Student: The target is the transcriptional regulatory protein OmpR from Terasakiella: MPNDKKNKILILEDEEVARYLNENILASEGYETTATYNVENTKELLKDHVFDLLVLDLKLPDGCGLELISWVKDLHPNLPIIIVSVLHKPDDRAKGLNIGADDYLIKPFHPYELIHRVNNLLRHSQTRNTYMIDGHQIGQLVLNTGHRKLITAEGEEISLTRGEAILMERLSRSIGQDVSREILQEIVARNKDGHPRTVDVLVSRLRAKLKENDLNMIRISSVPEIGYRLDLH

The starting nanobody, numbered sequentially along its chain, is: EVQLQASGGGLVQPGGSLRLSCAASGIDLSDSDTSWYRQAPGKQREVVATIMRTGSIYYQDSVEGRFTISRDMAKNTVYLQMNSLKPEDTAVYFCNADDVRGTNPDYWGQGTQVTVSS

Predicted complex (target, then binder):
């Protein structure tokens, strides 16, 4: 028997087909799911049971989803909430996030999007959502230079040094295009000791990190007499 | 066909020395970055040392001062001299050659076992 505790996910969705789809998506990942279809039943479940994440549709037959979020956060301030809803007025989306929802997913979505967002909230710190929002997409990876993280599609975090993060960020702005060694040297070497070999060492370290983590979809290529280029495969 | 042949592993006592060799055919190591990686049981593969085609050298912190990477262009071979070996150096060691100027994939040798035990 596996020794993992299954995370318990409460799914609030009033449409039967969407409810079953969301249940099946998350259950296929090994989560324990409980589905509910209105505000009253959701409040009863949250008073009597412990859940690790709430997936919530804003359109509900007996109340306002935004008001429910406020109520849930008063009772369970640390319970992560993902809103799943059709595109409405921009105000509704902003209100949900301002009131304390941790993520917002617009229908229609690919099942893998829901899985990844749930995985991120449950298995990684709350600051991972900040990384994804403020991050820079590189193929299937997300680079967050402020936190010096490279995040894989599976949510694994790879720590970068300051120089590595700056270098990766600059190369990622020009994917498939040559970036001169002089430009890279200048942005990396903010102190007085910007040597060409400092860029070369940082590139070597980045390449090693990619190889150590089996990230073969990204390659930093040397461009003779010019510099470097980041390529996607 | 590119081939990397790693050799020189073995069983050694703590404080001992070993010299690993990686002979290349089908690729010119003077045009490549060449690295030694190692993988201990149950651990992720990690870089140990790199000698870049430009001659610049990088060492993992835990081996700096104890290990020396070098190459012999005439023999198209890269070496890893390992001194003051510790039990935590026990791993399978792999050589890697990367023609970093092209779009070709990098090349890996088969591993050679290094075991450091009392």
């Amino acid at each position: 028997m596996p020794n993992d505790k299954k995370n318990k996910i409460l799914i609030l969705e009033d449409e039967e087909v969407a409810r079953y789809l969301n249940e099946n998506i998350l259950a296929s990942e090994g989560y324990e799911t409980t589905a509910t279809y209105n505000v009253e039943n959701t409040k009863e479940l949250l008073k009597d049971h412990v859940f690790d994440l709430l997936v919530l549709d804003l359109k509900l037959p007996d109340g306002c989803g935004l008001e429910l979020i406020s109520w849930v956060k008063d009772l369970h301030p640390n319970l992560p909430i993902i809103i799943v809803s059709v595109l409405h007025k921009p105000d509704d989306r902003a209100k949900g996030l301002n009131i304390g929802a941790d993520d917002y997913l617009i229908k229609p979505f690919h099942p893998y999007e829901l899985i990844h967002r749930v995985n991120n909230l449950l298995r990684h710190s709350q600051t991972r959502n900040t990384y994804m929002i403020d991050g820079h997409q590189i193929g299937q990876l997300v680079l967050n230079t402020g936190h010096r993280k490279l995040i894989t599609a599976e949510g694994e975090e790879i720590s970068l040094t300051r120089g590595e993060a700056i270098l990766m960020e600059r190369l990622s702005r020009s994917i498939g295009q040559d970036v001169s060694r002089e430009i890279l040297q200048e942005i990396v070497a903010r102190n007085k000791d910007g040597h060409p070999r400092t860029v070369d060492v940082l590139v070597s370290r980045l390449r090693a990190k990619l190889k150590e983590n089996d990230l073969n979809m990204i390659r930093i290529s040397s461009v003779p007499e010019i510099g470097y280029r980041l390529d996607l495969h | 066909e590119v081939q990397l042949q790693a050799s020189g592993g073995g069983l050694v006592q703590p404080g001992g020395s070993l010299r690993l060799s990686c002979a290349a055919s089908g690729i010119d190591l003077s045009d490549s970055d060449t690295s030694w990686y190692r993988q201990a049981p149950g651990k992720q593969r990690e870089v140990v040392a790199t000698i870049m085609r430009t001659g610049s050298i990088y060492y993992q912190d835990s081996v700096e001062g104890r290990f020396t990477i070098s190459r012999d262009m005439a023999k198209n071979t890269v070496y890893l001299q390992m001194n003051s070996l510790k039990p935590e150096d026990t791993a399978v060691y792999f050589c890697n050659a990367d023609d970093v100027r092209g779009t070709n994939p990098d090349y890996w040798g088969q591993g050679t076992q290094v075991t450091v035990s009392s």

Tutor: All structures and binding effects here are model predictions, so experiments might show something different.

Student: What does R101T do in the binder's CDR3?

Tutor: Predicted binding is about the same. Threonine replaces a long, positive side chain with a short, neutral one, but neither version has a reliable placement on the target. The starting design remains the incumbent.

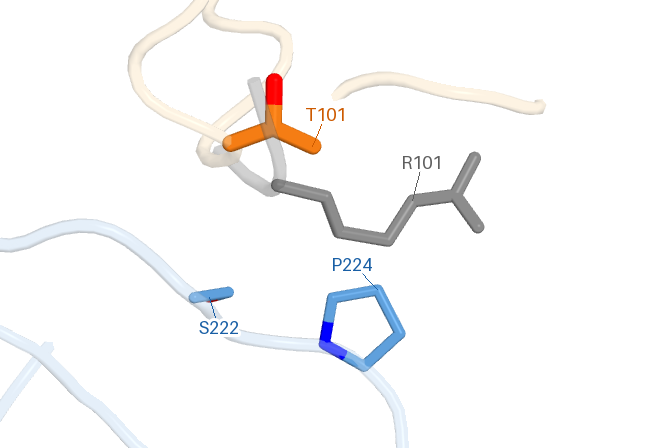
R101T near target S222 and P224, with the old side chain gray, the new one orange and target residues blue. Only one of the repeated predictions is pictured each time, with dashes for its possible hydrogen bonds; some don't hold up in repeat predictions, and the text doesn't count them.

Student: And N96E, also in CDR3?

Tutor: Computed binding goes down, so N96 stays. The change turns a neutral amide into a longer acid, but with the docking uncertain, no contact explains the loss.

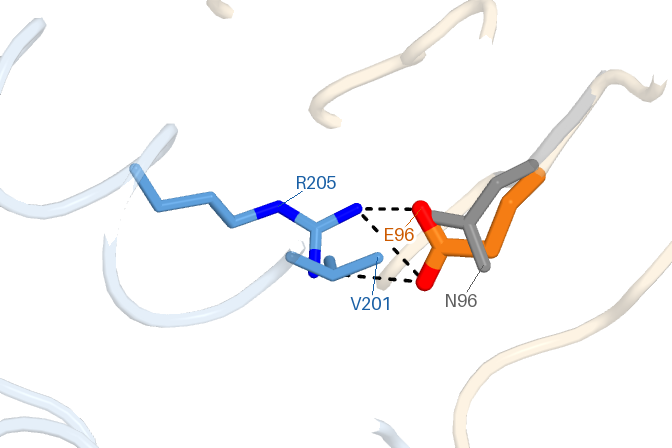
N96E with target V201 and R205, the old binder overlaid on the new pose.

Student: What about D106Q in the same loop?

Tutor: It is predicted to weaken binding and is dropped. Glutamine removes a negative charge, though whether that charge has a partner cannot be told from such uncertain structures.

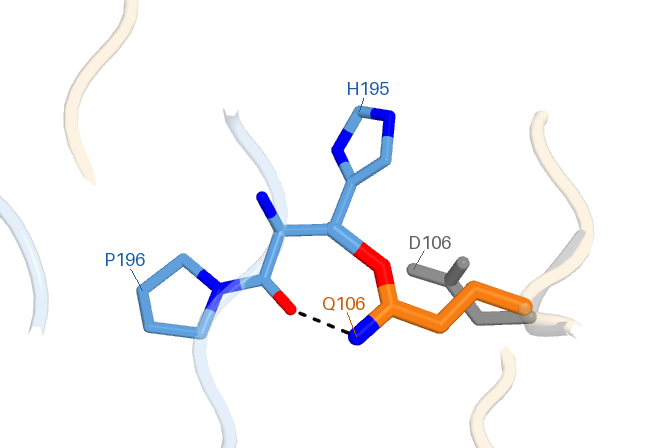
D106Q with target H195 and P196, the old binder overlaid on the new pose.

Student: How does D33P fare in CDR1?

Tutor: Predicted binding is weaker. Proline removes the acid and constrains the backbone. Either could matter, and the binder still has no settled position.

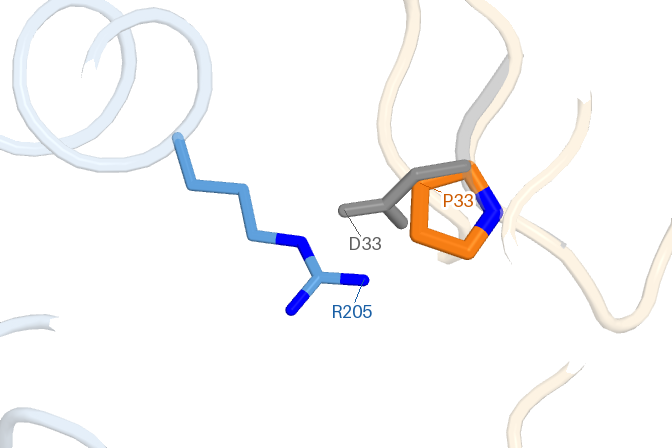
D33P with target R205, the old binder overlaid on the new pose.

Student: And D33T?

Tutor: That is computed to be unfavorable too, so D33 stays. There are no dependable contacts, but both substitutions remove the negative charge, which hints that it is useful.

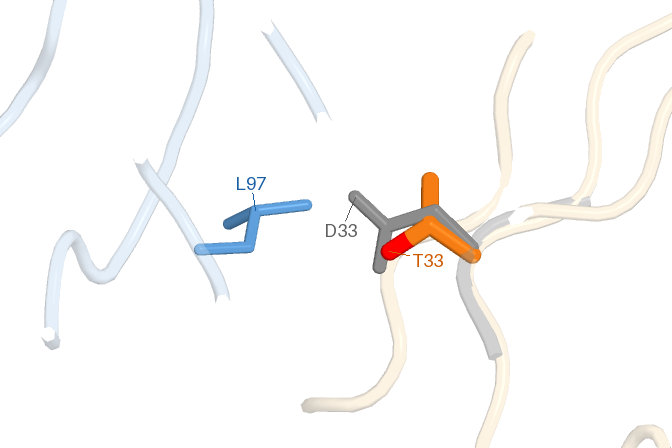
D33T with target L97, the old binder overlaid on the new pose.

Student: What happens with D98R in CDR3?

Tutor: Computed binding goes down, and the incumbent stands. This reverses a charge and adds bulk, but the complex is too poorly defined to show what the arginine meets.

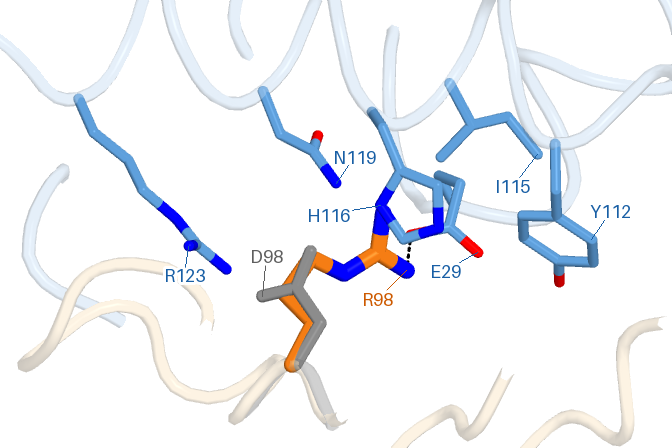
D98R with target E29, Y112, I115, H116, N119 and R123, the old binder overlaid on the new pose.

Student: What does R101Y do?

Tutor: It is predicted to impair binding, so R101 stays. The docking remains unresolved. Since threonine is tolerated here, losing the charge seems an incomplete explanation for tyrosine's result.

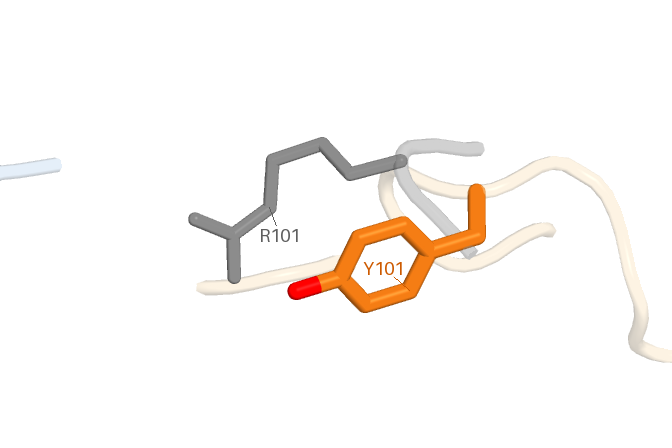
R101Y, with the old binder overlaid on the new pose and no target residue close enough to draw.

Student: And its neighbor, with V100L?

Tutor: Predicted binding is weaker, and valine is kept. Leucine is also hydrophobic, but longer and branched farther from the backbone. No trustworthy contact shows why that matters.

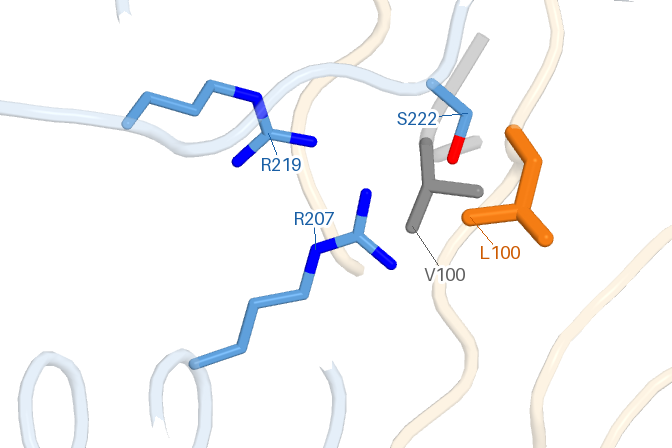
V100L with target R207, R219 and S222.

Student: What about T54I in CDR2?

Tutor: The change is computed to be unfavorable and is set aside. It trades a hydroxyl for more hydrocarbon, and neither version docks convincingly enough to reveal a cause.

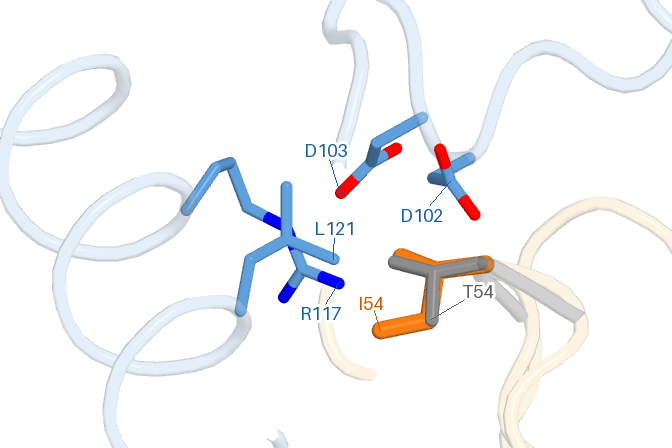
T54I with target D102, D103, R117 and L121, the old binder overlaid on the new pose.

Student: How does N96W compare with the incumbent?

Tutor: Computed binding goes down. The placement is again uncertain, but neither a large aromatic ring nor an acid matches the small amide, so the starting design stands.

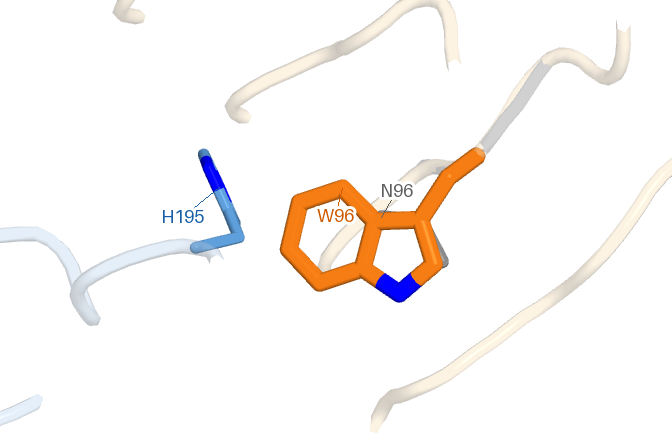
N96W with target H195, the old binder overlaid on the new pose.

Student: What does D99T do in CDR3?

Tutor: It is predicted to strengthen binding, and this design becomes the incumbent. The binder now takes a defined position, yet T99 makes no consistent contact with the target, so contacts don't explain the gain. Removing the charge or adding a branched side chain may help the loop adopt a suitable shape.

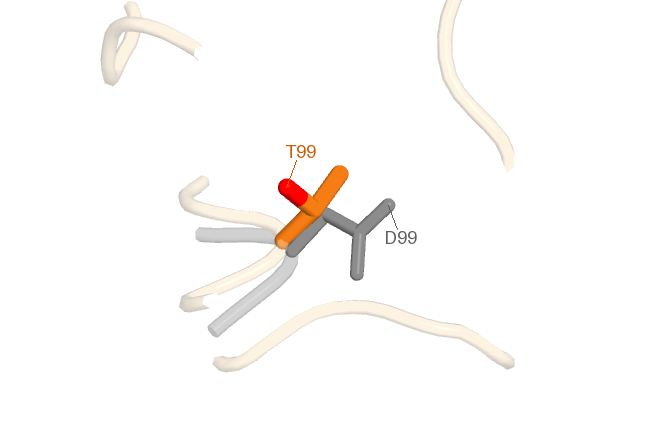
D99T, with no target residue close enough to draw.

Student: With T99 in place, what about R101N?

Tutor: Predicted binding is weaker, so arginine stays. R101 rests against the target's P224, whereas asparagine only grazes target R219, S221, S222 and R229. The binder's T103 also loses its packing against target H233. Arginine's long chain may help seat this loop, although threonine's tolerance in the starting design cautions against calling it essential.

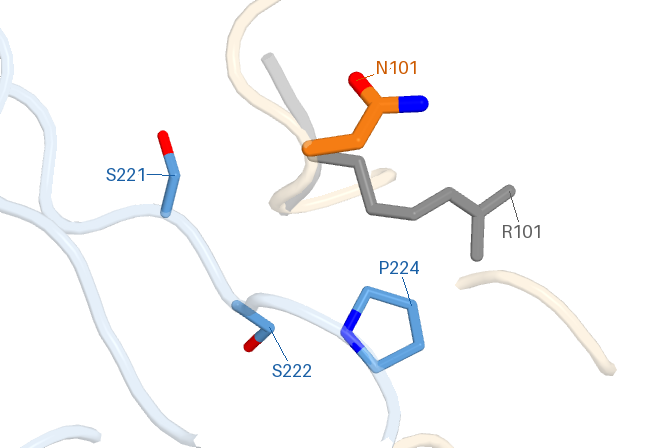
R101N with target S221, S222 and P224.

Student: And N104D, farther along CDR3?

Tutor: Computed binding is essentially unchanged, so the incumbent keeps N104. Both residues hydrogen-bond to the target's R219 through their backbone, which probably explains the tolerance. The added acid forms no salt bridge with that arginine.

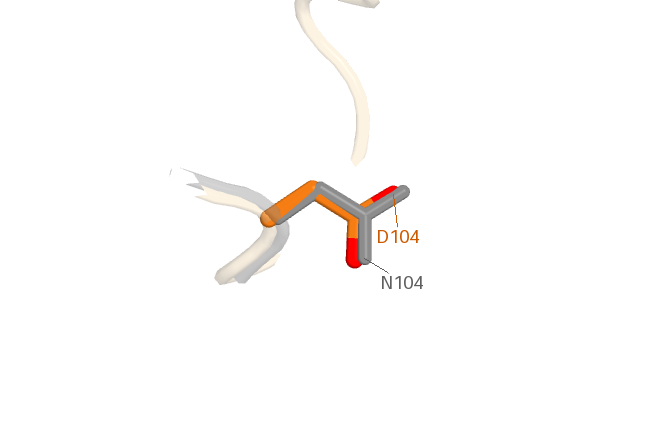
N104D, with no target residue close enough to draw.

Student: Back in CDR1, what does D33E do?

Tutor: It is predicted to improve binding, and E33 joins T99 in the incumbent. Aspartate already forms a salt bridge with R207 on a target helix. Glutamate keeps that and adds a hydrogen bond to target S204, about a turn away. Its extra methylene apparently lets it reach both. The earlier losses with proline and threonine fit a preference for an acid here.

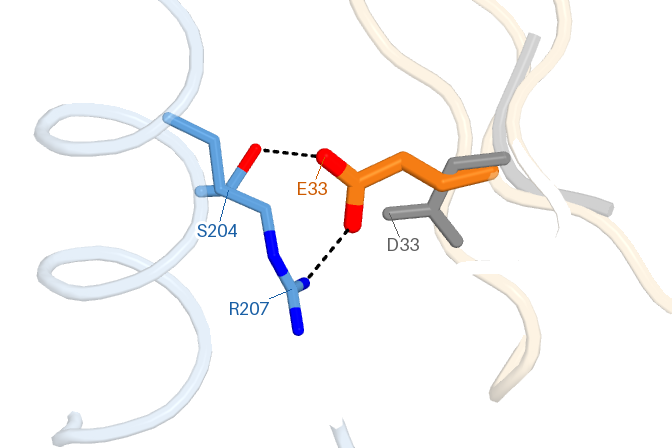
D33E with target S204 and R207.

Student: What about D98Q?

Tutor: Predicted binding is far weaker, so D98 stays. Aspartate forms salt bridges with the target's K211 and R219, and with glutamine the binder no longer has a reliable placement at all. A neutral amide can hydrogen-bond but cannot balance those positive charges. Together with the arginine result, this suggests that the acid anchors CDR3.

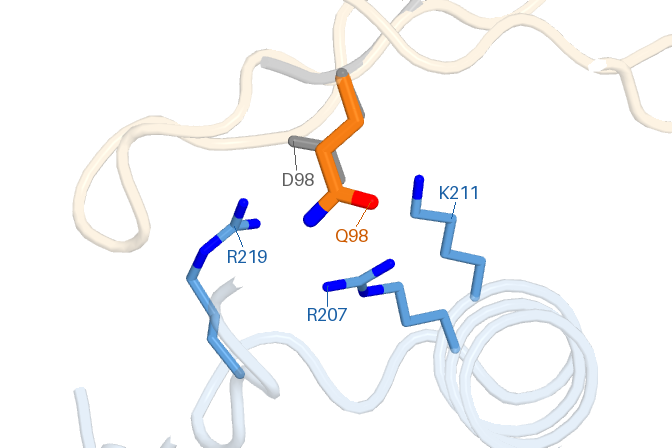
D98Q with target R207, K211 and R219, the variant overlaid on the earlier design's pose.

Student: How does Y58W fare in CDR2?

Tutor: Computed binding goes up, and W58 enters the incumbent. Tyrosine packs against the target's R205. Tryptophan keeps that contact, extends across target S204 and A208, and hydrogen-bonds to S204. Its larger ring system seems to cover more of the helix, while its ring NH offers a donor for the serine.

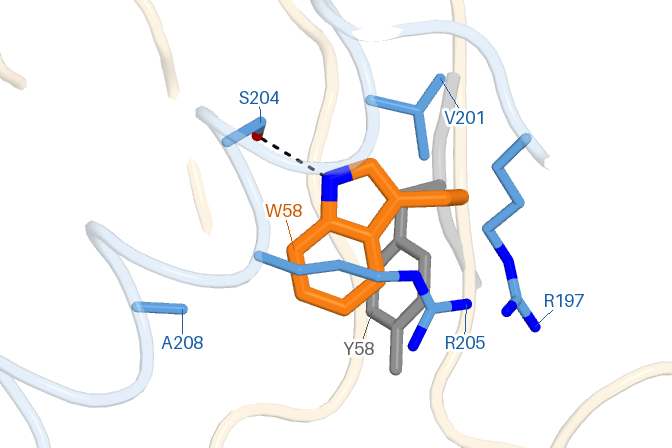
Y58W with target R197, V201, S204, R205 and A208.

Student: And W58F?

Tutor: That is predicted to weaken binding, so tryptophan stays. Phenylalanine still lies against target S204 and R205, but loses the hydrogen bond and the contact with A208. Being aromatic appears insufficient, though this change cannot separate the value of size from that of the hydrogen bond.

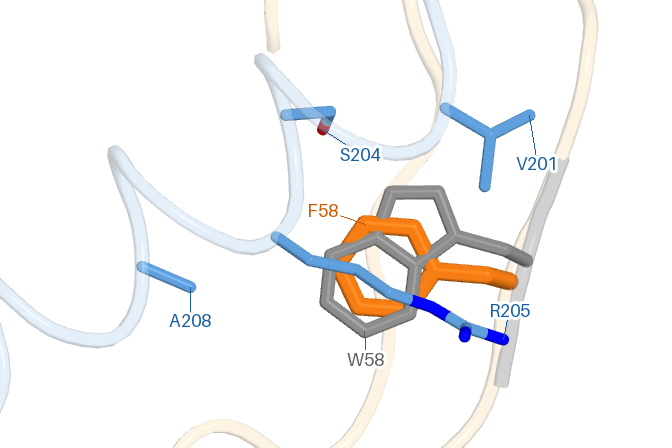
W58F with target V201, S204, R205 and A208.

Student: Which design is best overall?

Tutor: The one with D33E + Y58W + D99T. Its predicted binding is far stronger than the starting design's, and its interface is modelled with confidence. Its sequence is: EVQLQASGGGLVQPGGSLRLSCAASGIDLSDSETSWYRQAPGKQREVVATIMRTGSIWYQDSVEGRFTISRDMAKNTVYLQMNSLKPEDTAVYFCNADTVRGTNPDYWGQGTQVTVSS

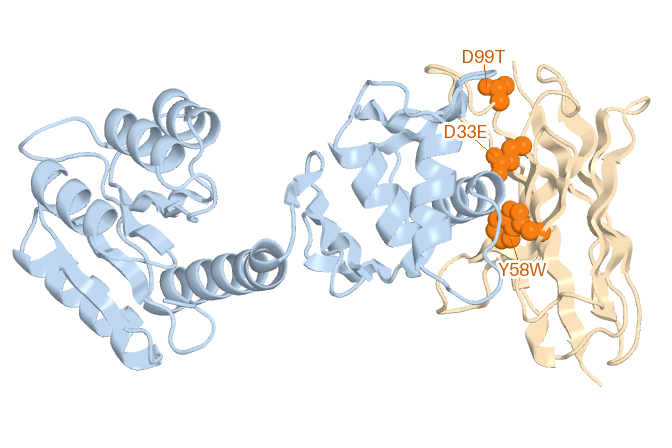
The final complex, with the target pale blue, the binder pale orange and side chains that differ from the start as orange spheres.

Student: So what does this target want from a binder?

Tutor: The predictions favor acids facing the basic residues of one target helix and the adjacent strand. Binder D98 pairs with target K211 and R219, E33 reaches R207 and S204, and D106 also pairs with K211, to which binder N96 hydrogen-bonds. At binder position 58 they favor a broad aromatic side chain with a hydrogen-bond donor, covering target S204, R205 and A208.

Along the strand, CDR3 relies largely on its backbone: V100 hydrogen-bonds to target S222, G102 to R219 and S221, and N104 to R219. Binder V100 also packs against target R207, and R101 against P224. At position 99, threonine is preferred to aspartate, apparently for an indirect reason.

Other contacts are modelled but untested by any change. Binder M52 rests on target D200, V201 and S204. In the framework, Y37 and V47 lie against the helix around target A208, Q44 hydrogen-bonds to N213, and R45 pairs with D214.

The predictions argue most strongly against losing the acid at binder position 98. They also disfavor a smaller ring at 58 and asparagine at 101. With less structural support, they advise against removing the acids at 33 and 106, enlarging N96 or V100, or introducing isoleucine at 54 or tyrosine at 101. Extra negative charge is no general remedy, since it brings no predicted gain at 104 and a loss at 96. The favored acids are those that reach a positive partner.